# Side-chain changes in a nanobody against the N-terminal domain of an FKBP-type isomerase

The target is the domain amino terminal to an FKBP-type peptidyl-prolyl isomerase from Pasteurellaceae. All structures and binding outcomes here are computed predictions, not measurements.

Target sequence: MKKLMKPIFVCLTLAVLTACSSKSSWTRLNDSEVDQKSYAIAYGATAQTYADRVNESYDIDSFMNGVDDWYNKKVNLPVEQIRAMILNRLMDHNIYAYYSGVLYAADLQGNFNHLDPSCWDLVQTPSMTQGIHDAMLDIQKNKVRGDEYIKNGVEQILHLCVKTMVEDEHKQEVNSKAKGKKSAKAAQKQKSAK

Starting nanobody: QVQLQESGGGLVQPGGSLRLSCAASGFTFLIPSMRWYRQAPGEEREFVAFIIVYSDRINYADSVKGRFTISRDNGKNTLYLQMNSLKPEDTAVYFCVAKPFMGPPSWGQGTQVTVSS

Predicted structure:
Amino acid sequence: MKKLMKPIFVCLTLAVLTACSSKSSWTRLNDSEVDQKSYAIAYGATAQTYADRVNESYDIDSFMNGVDDWYNKKVNLPVEQIRAMILNRLMDHNIYAYYSGVLYAADLQGNFNHLDPSCWDLVQTPSMTQGIHDAMLDIQKNKVRGDEYIKNGVEQILHLCVKTMVEDEHKQEVNSKAKGKKSAKAAQKQKSAK
Amino acid sequence: QVQLQESGGGLVQPGGSLRLSCAASGFTFLIPSMRWYRQAPGEEREFVAFIIVYSDRINYADSVKGRFTISRDNGKNTLYLQMNSLKPEDTAVYFCVAKPFMGPPSWGQGTQVTVSS
Repeated sequence: MKKLMKPIFVCLTLAVLTACSSKSSWTRLNDSEVDQKSYAIAYGATAQTYADRVNESYDIDSFMNGVDDWYNKKVNLPVEQIRAMILNRLMDHNIYAYYSGVLYAADLQGNFNHLDPSCWDLVQTPSMTQGIHDAMLDIQKNKVRGDEYIKNGVEQILHLCVKTMVEDEHKQEVNSKAKGKKSAKAAQKQKSAK
Repeated sequence: QVQLQESGGGLVQPGGSLRLSCAASGFTFLIPSMRWYRQAPGEEREFVAFIIVYSDRINYADSVKGRFTISRDNGKNTLYLQMNSLKPEDTAVYFCVAKPFMGPPSWGQGTQVTVSS
């Protein structure tokens, strides 16, 4: 890794204070502002994805800038183009971390649609960003949480999301009885094998 | 990340019963669905049953409806398959499958069920 020359003049004014602060662009919420279900599912999903990648050396600030940019809709490149770019081994370590964060944020969002298209509307992205960050740090420290706060938040979002899905199938069941269709076959079609 | 361990298989006579268990370990808090598959020698894997976690939604293959019951222990991350009225055609290796929220499905090693006179 190449050491970068620091911009020495950057510490002279208010702009200097910004330059001397955290590299991350996202803003940590105080505890009373955190949406537990959003935080917990993001924390759990991040641990589920990255816990087996012991000694991963992502620059977490760069990774989180990618996550934050994706959720704030600042990423204009198509995801498939970003995926192709990641395969380029000449990419700078920090740029690789940034785009890895973008891809992860997009993938996490996409997995809500696998449960139900409306599931993403149940979460708050600032709280998700914080959960991702804390999970990445805890993974690097080999201290991944499984406490009651995380468990309860995950249960909360899964219960809300599946409830919506059940209600939609109830409507289909009523219509199927009127037309002779069975909801069991519809439910079986909605569930992919594997 | 998620490890699955099946147990409860064995040899049983036609008409008998077995209860399969699948214990999940590792990061288990975020698994939206779990399933049972089976595979007879020389055949493809066949769907048996699934359950969506935190929901009433359960589904069975037609060949096992009314005979098999899938359930889950809410507190222990354990999936069960109660198999009643067993037939020789139920002879197979039974696999537990978890679909985590992130990443590909995880499969257990399988447990052998043999239904023979």

Residues are numbered sequentially along each chain, not by an antibody scheme. The starting design sits on a largely helical surface. Its CDR1 lies across target I41 to Q48 and reaches K151 and L115, while CDR2 meets target residues from E155 to V166. From CDR3, F101 and M102 rest against a mostly hydrophobic patch around target A45 and L108, and both hydrogen-bond through their backbones to target Q48.

1. Changing R to L at position 35, in CDR1, gives what is expected to be a weaker binder. Neither residue holds a steady contact with the target, so the effect may be indirect: binder F27 loses target G44, and binder L30 trades target I41 and A45 for V154. The starting design stays.

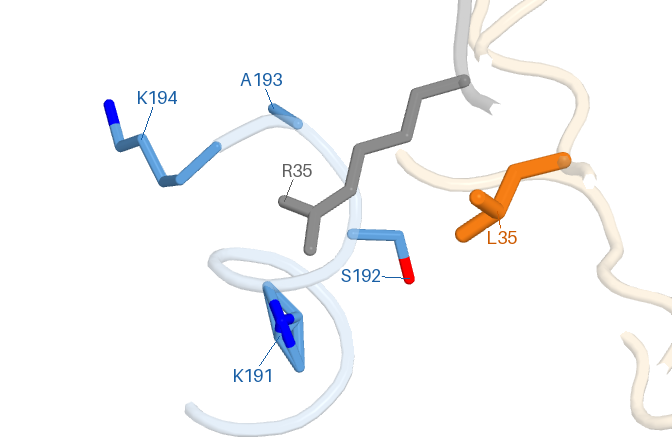
R to L at position 35 near target K191 to K194, with the old side chain gray, the new one orange and target residues blue. Dashes in these pictures mark polar contacts in a single prediction; only those that persist from model to model count as bonds in the text.

2. With N to Q at position 59, in CDR2, the design is expected to bind about as well as before. The longer amide only grazes target V166 and H170, and the change is not kept.

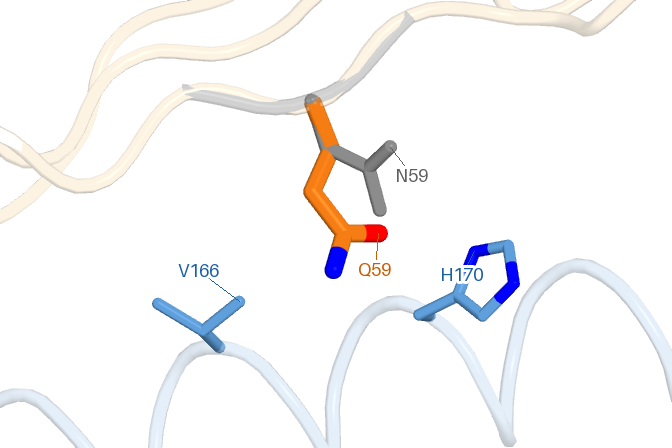
N to Q at position 59 beside target V166 and H170, with the old binder laid onto the new pose.

3. A change of F to Y at position 29, in CDR1, is expected to make a stronger binder. Phenylalanine touches only target K151, whereas tyrosine, in a shifted pose, also meets I150 and V154. A ring with a polar tip plausibly suits this partly greasy, partly charged surface, although no hydrogen bond appears. This becomes the best design so far.

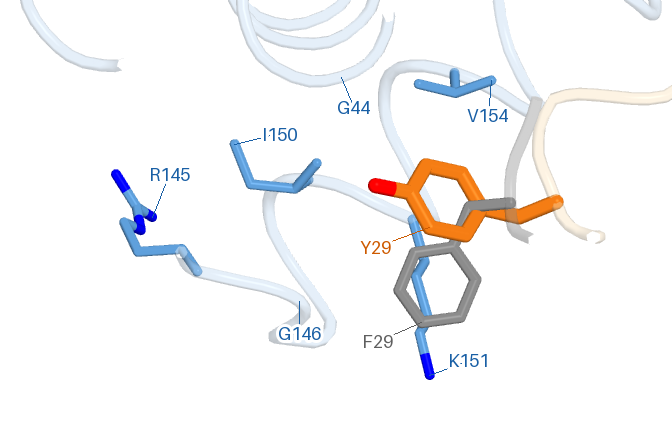
F to Y at position 29, with target I150, K151 and V154.

4. After F to L at position 27, in CDR1, a weaker binder is expected. The pose moves, but leucine touches the same target residues, A47 and Q48, so the contacts do not explain the loss. Perhaps a flat ring covers this helix face better. F27 stays.

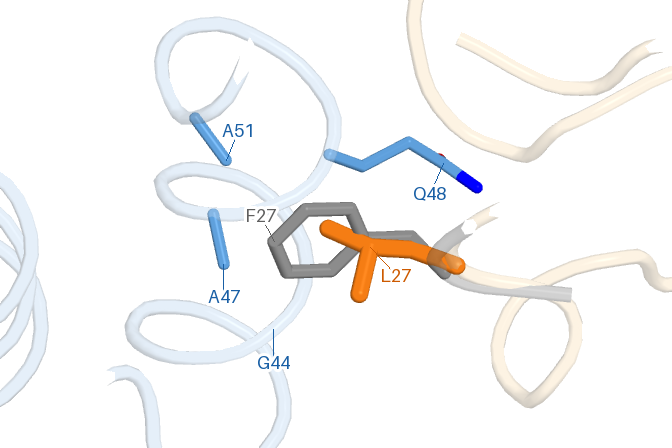
F to L at position 27, with target G44, A47, Q48 and A51.

5. This trial combines L to I at position 30, Y to M at position 54 and F to H at position 101, and is expected to give a much weaker binder. No reliable placement emerges. The changes disturb one contact in each CDR: L30 on target G44, Q48 and V154, Y54 on target E155, L158 and H159, and F101 on the hydrophobic patch. Their effects cannot be separated, and none is kept.

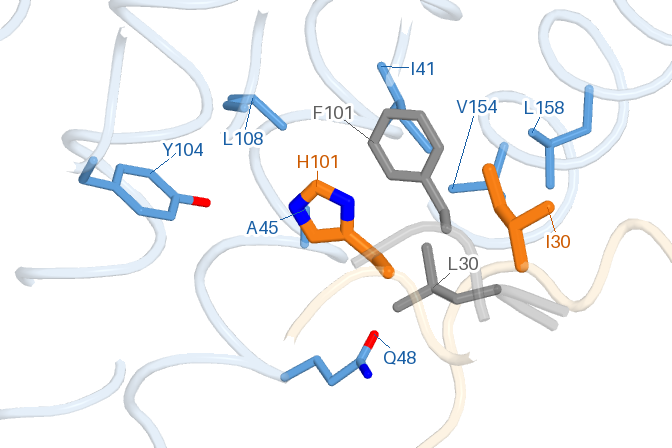
The changes at positions 30 and 101 near target I41, Q48 and L108, with the variant laid onto the earlier pose.

6. Together, Y to F at position 29, I to T at position 58 and M to Q at position 102 are expected to make a weaker binder. Position 29 loses target I150 and K151, while position 58, in CDR2, makes no lasting contact either way. Q102 hydrogen-bonds to target A45, Q48 and T49 but gives up methionine's contacts with Y104, L108 and N111. The variant is dropped, and since it also undoes trial 3, glutamine cannot be singled out.

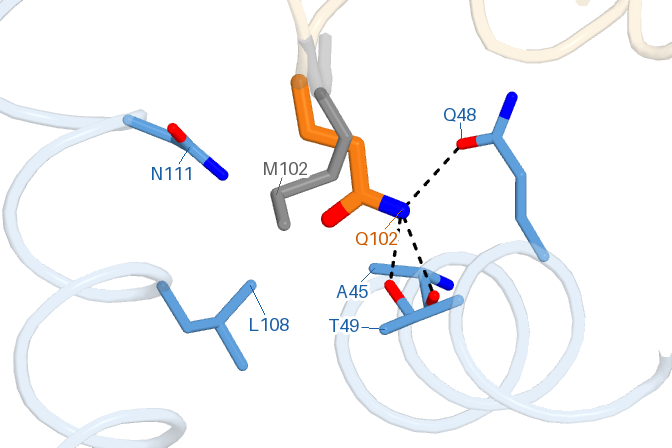
M to Q at position 102 among target A45, Q48, T49, L108 and N111, with the old binder laid onto the new pose.

7. The variant with F to L at position 27, L to Y at position 30 and Y to W at position 54 is expected to be a much weaker binder. Its position on the target is uncertain. L27 is already unfavorable alone, and the larger rings at 30 and 54 may add crowding. All three are discarded.

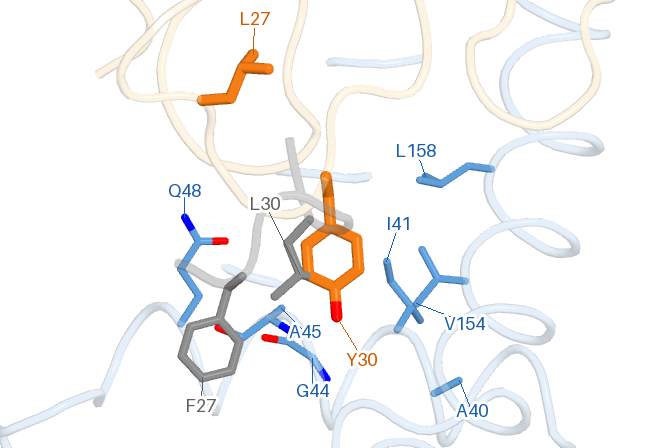
The changes at positions 27 and 30, with target I41, G44, Q48 and V154.

8. With P to V at position 32, Y to R at position 54 and F to D at position 101, a much weaker binder is expected. Again the complex cannot be modelled with confidence. Aspartate would be costly to bury among target I41, L108 and F112, but V32, replacing a CDR1 contact with target L115, and R54 may also contribute. None is retained.

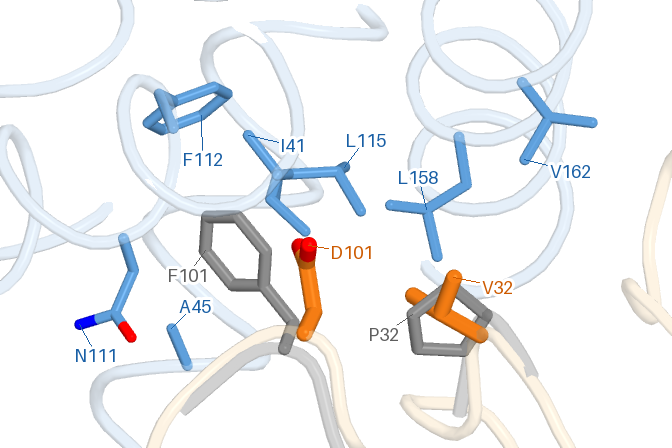
The changes at positions 32 and 101 near target I41, F112 and L115, with the variant laid onto the earlier pose.

9. On its own, L to F at position 30 is expected to yield a much weaker binder. The ring keeps leucine's target partners and adds I41, but the pose shifts. Binder Y54 loses its packing against target H159, F101 leaves target A45, and M102 loses its hydrogen bond to target Q48. The extra bulk seems to displace the other loops, and L30 stays.

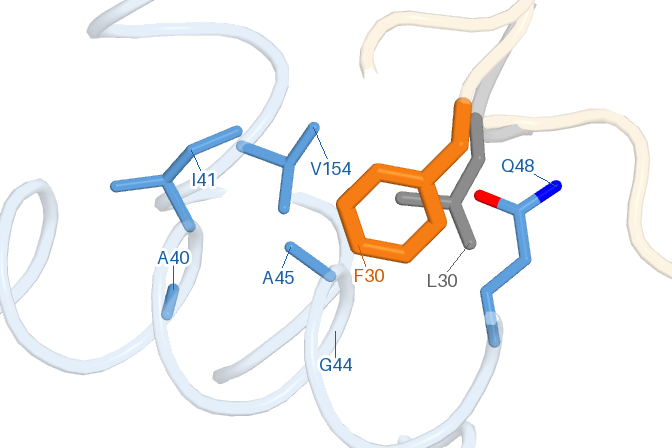
L to F at position 30 among target I41, G44, Q48 and V154, with the old binder laid onto the new pose.

10. A change of L to A at position 30 is also expected to make a much weaker binder. Alanine no longer reaches target G44 or Q48 and only brushes V154 and L158. Taken with trial 9, this suggests a space that must be filled but not overfilled. Leucine is retained.

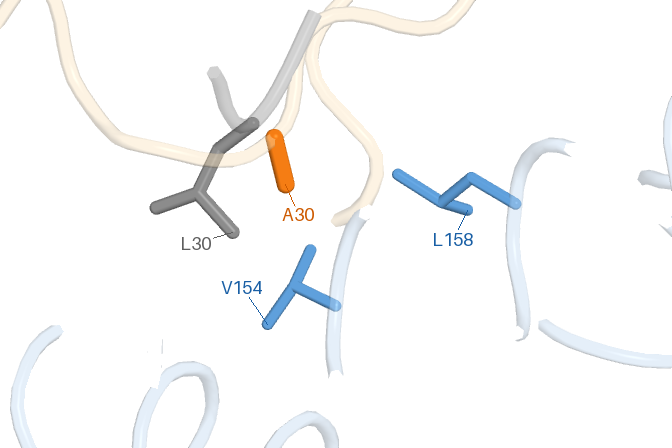
L to A at position 30 beside target V154 and L158, with the old binder laid onto the new pose.

11. From F to Y at position 101 comes a design expected to be a weaker binder. Tyrosine keeps phenylalanine's partners, adds target L115 and hydrogen-bonds to the backbone of target L108. These gains do not explain the outcome, though burying a hydroxyl may cost more than its bond repays. F101 stays.

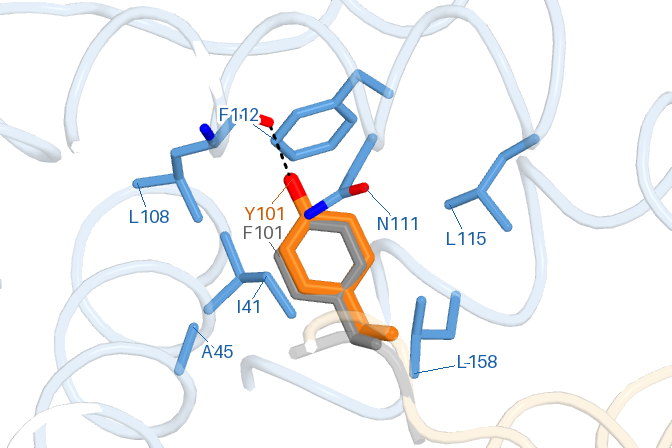
F to Y at position 101 among target I41, L108, F112 and L115, with the old binder laid onto the new pose.

12. For Y to H at position 29, the expectation is a much weaker binder. The smaller, more polar ring keeps target V154 but loses I150 and K151, and in the shifted pose binder M102 loses its hydrogen bond to target Q48. Tyrosine's reach appears to matter, and it stays.

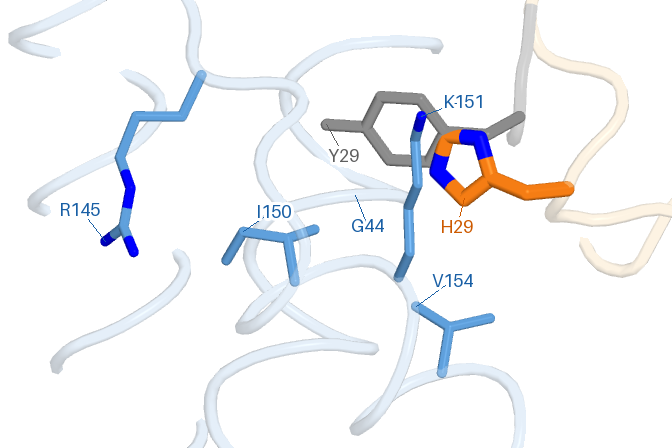
Y to H at position 29, with target I150, K151 and V154.

13. Combining P to I at position 32, R to K at position 57 and G to A at position 103 is expected to give a much stronger binder. Proline touches target L115, whereas isoleucine settles on L158, V162 and M165, a hydrophobic group suited to an aliphatic side chain. In CDR2, K57 keeps target V166 and hydrogen-bonds to the backbone of K163. In CDR3, A103 gains target Q48. The new pose lets binder R35 form a salt bridge with target E173, though M102 loses its bond to target Q48. No single change can claim the gain, and all three enter the best design so far.

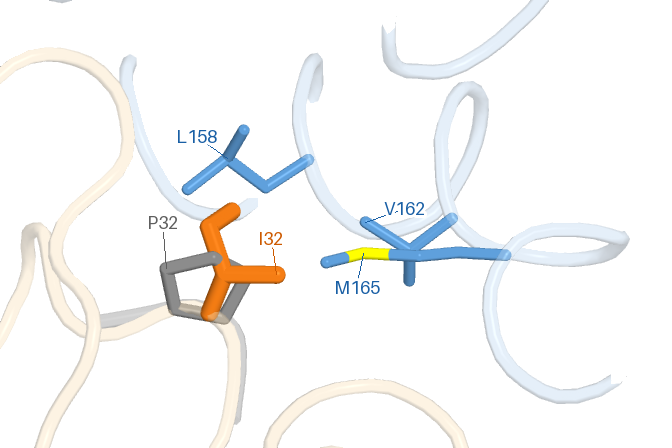
P to I at position 32 against target L158, V162 and M165, with the old binder laid onto the new pose.

14. With I to P at position 32, S to E at position 33 and K to R at position 57, the design is expected to be a much weaker binder. P32 returns to target L115, and R57 exchanges the bond to target K163 for a salt bridge with E169. Binder R35 loses target E173. S33, in CDR1, lies just within reach of target E169, so glutamate there may be repelled. This clouds the effect of the two reversions, and the variant is dropped.

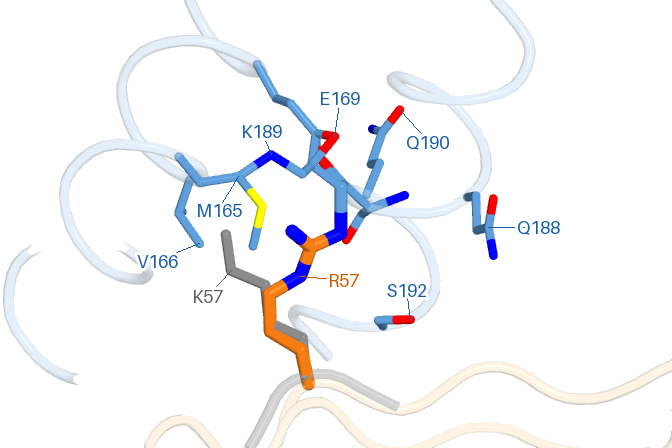
K to R at position 57 near target M165, V166 and E169, with the old binder laid onto the new pose.

15. A change of P to E at position 105, in CDR3, is expected to leave binding about the same. Neither residue engages the target consistently, and proline stays.

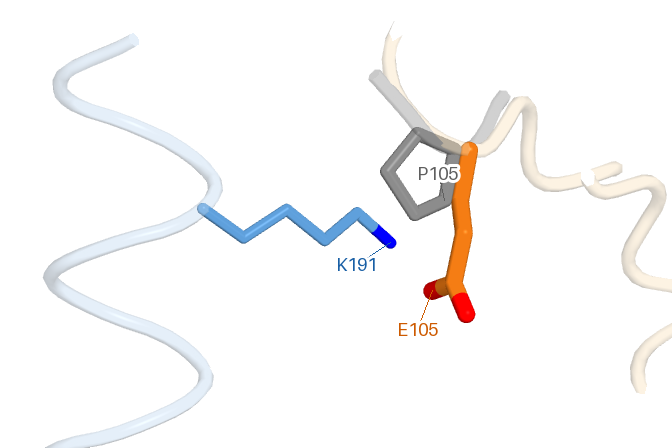
P to E at position 105, with target K191.

16. This trial joins F to H at position 27, Y to K at position 29 and R to Q at position 35, and a much weaker binder is expected. H27 leaves target A47 and Q48 to hydrogen-bond with D52. K29 abandons target I150, K151 and V154 for a backbone bond to Q48, and Q35 loses the salt bridges to target E169 and E173. The new bonds apparently cannot offset these combined losses, and nothing is kept.

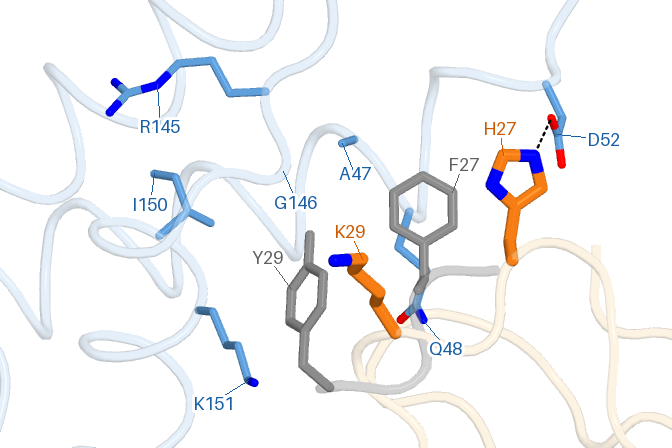
The changes at positions 27 and 29, with target Q48, D52, I150 and K151.

17. Taken together, L to Y at position 30, S to N at position 33 and F to Y at position 50 are expected to make a much weaker binder. Y30 hydrogen-bonds to the backbone of target G44, but N33 loses touch with target E169, and Y50, in CDR2, leaves target V166 and E169. Binder I32 and I52 both lose target M165 as the pose moves. Crowding at position 30 would echo trial 9, but is not isolated here. The variant is discarded.

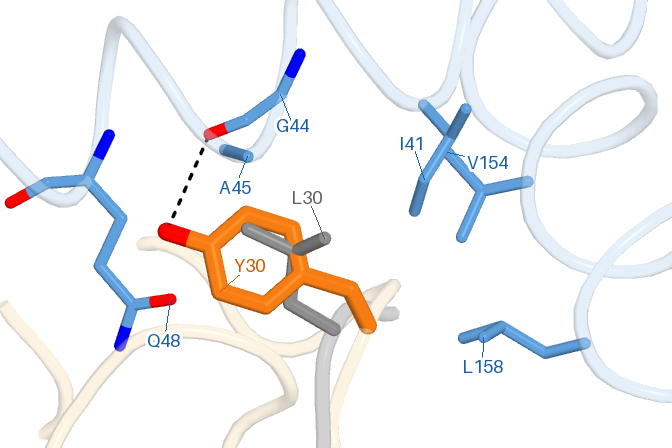
L to Y at position 30, with target G44, Q48, V154 and L158.

18. After I to L at position 32, the design is expected to be an equally strong binder, or nearly so. Leucine keeps target L158 and M165 but loses V162, while the shifted pose pairs binder D62 with target K177. Either aliphatic shape seems acceptable, and isoleucine stays.

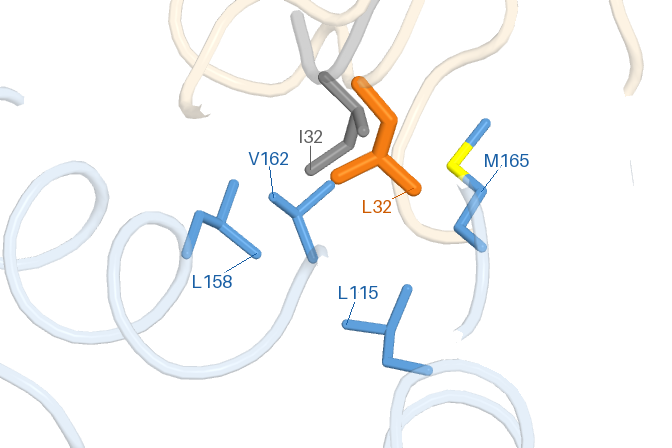
I to L at position 32, with target L115, L158, V162 and M165.

The best design overall comes from trial 13 and carries Y29, I32, K57 and A103. It is expected to be a much stronger binder than the start, and its interface is modelled with confidence.

Final nanobody: QVQLQESGGGLVQPGGSLRLSCAASGFTYLIISMRWYRQAPGEEREFVAFIIVYSDKINYADSVKGRFTISRDNGKNTLYLQMNSLKPEDTAVYFCVAKPFMAPPSWGQGTQVTVSS

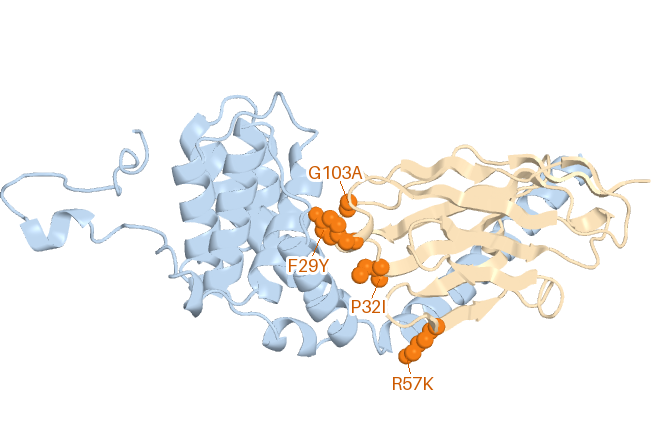
The final complex, with the target pale blue, the binder pale orange and side chains that differ from the start as orange spheres.

The predictions favor a binder that covers this target's helices with closely fitted, mostly hydrophobic side chains. Single changes support phenylalanine at 27 on target A47 and Q48, tyrosine at 29 on target I150, K151 and V154, leucine at 30 between target G44 and V154, and phenylalanine at 101 among target I41, L108 and F112. Isoleucine or leucine at 32 suits target L158 and M165. Arginine is favored at 35, where it finally pairs with target E169 and E173. F50, Y54, K57, M102 and A103 also contact the target, but are tested only in combinations, while positions 59 and 105 tolerate the changes tried.

The predictions disfavor an aromatic ring or a very small residue at 30, histidine at 29, leucine at 27 and a hydroxyl on the ring at 101. Extra hydrogen bonds are no assurance of stronger predicted binding, particularly when they come at the expense of hydrophobic packing.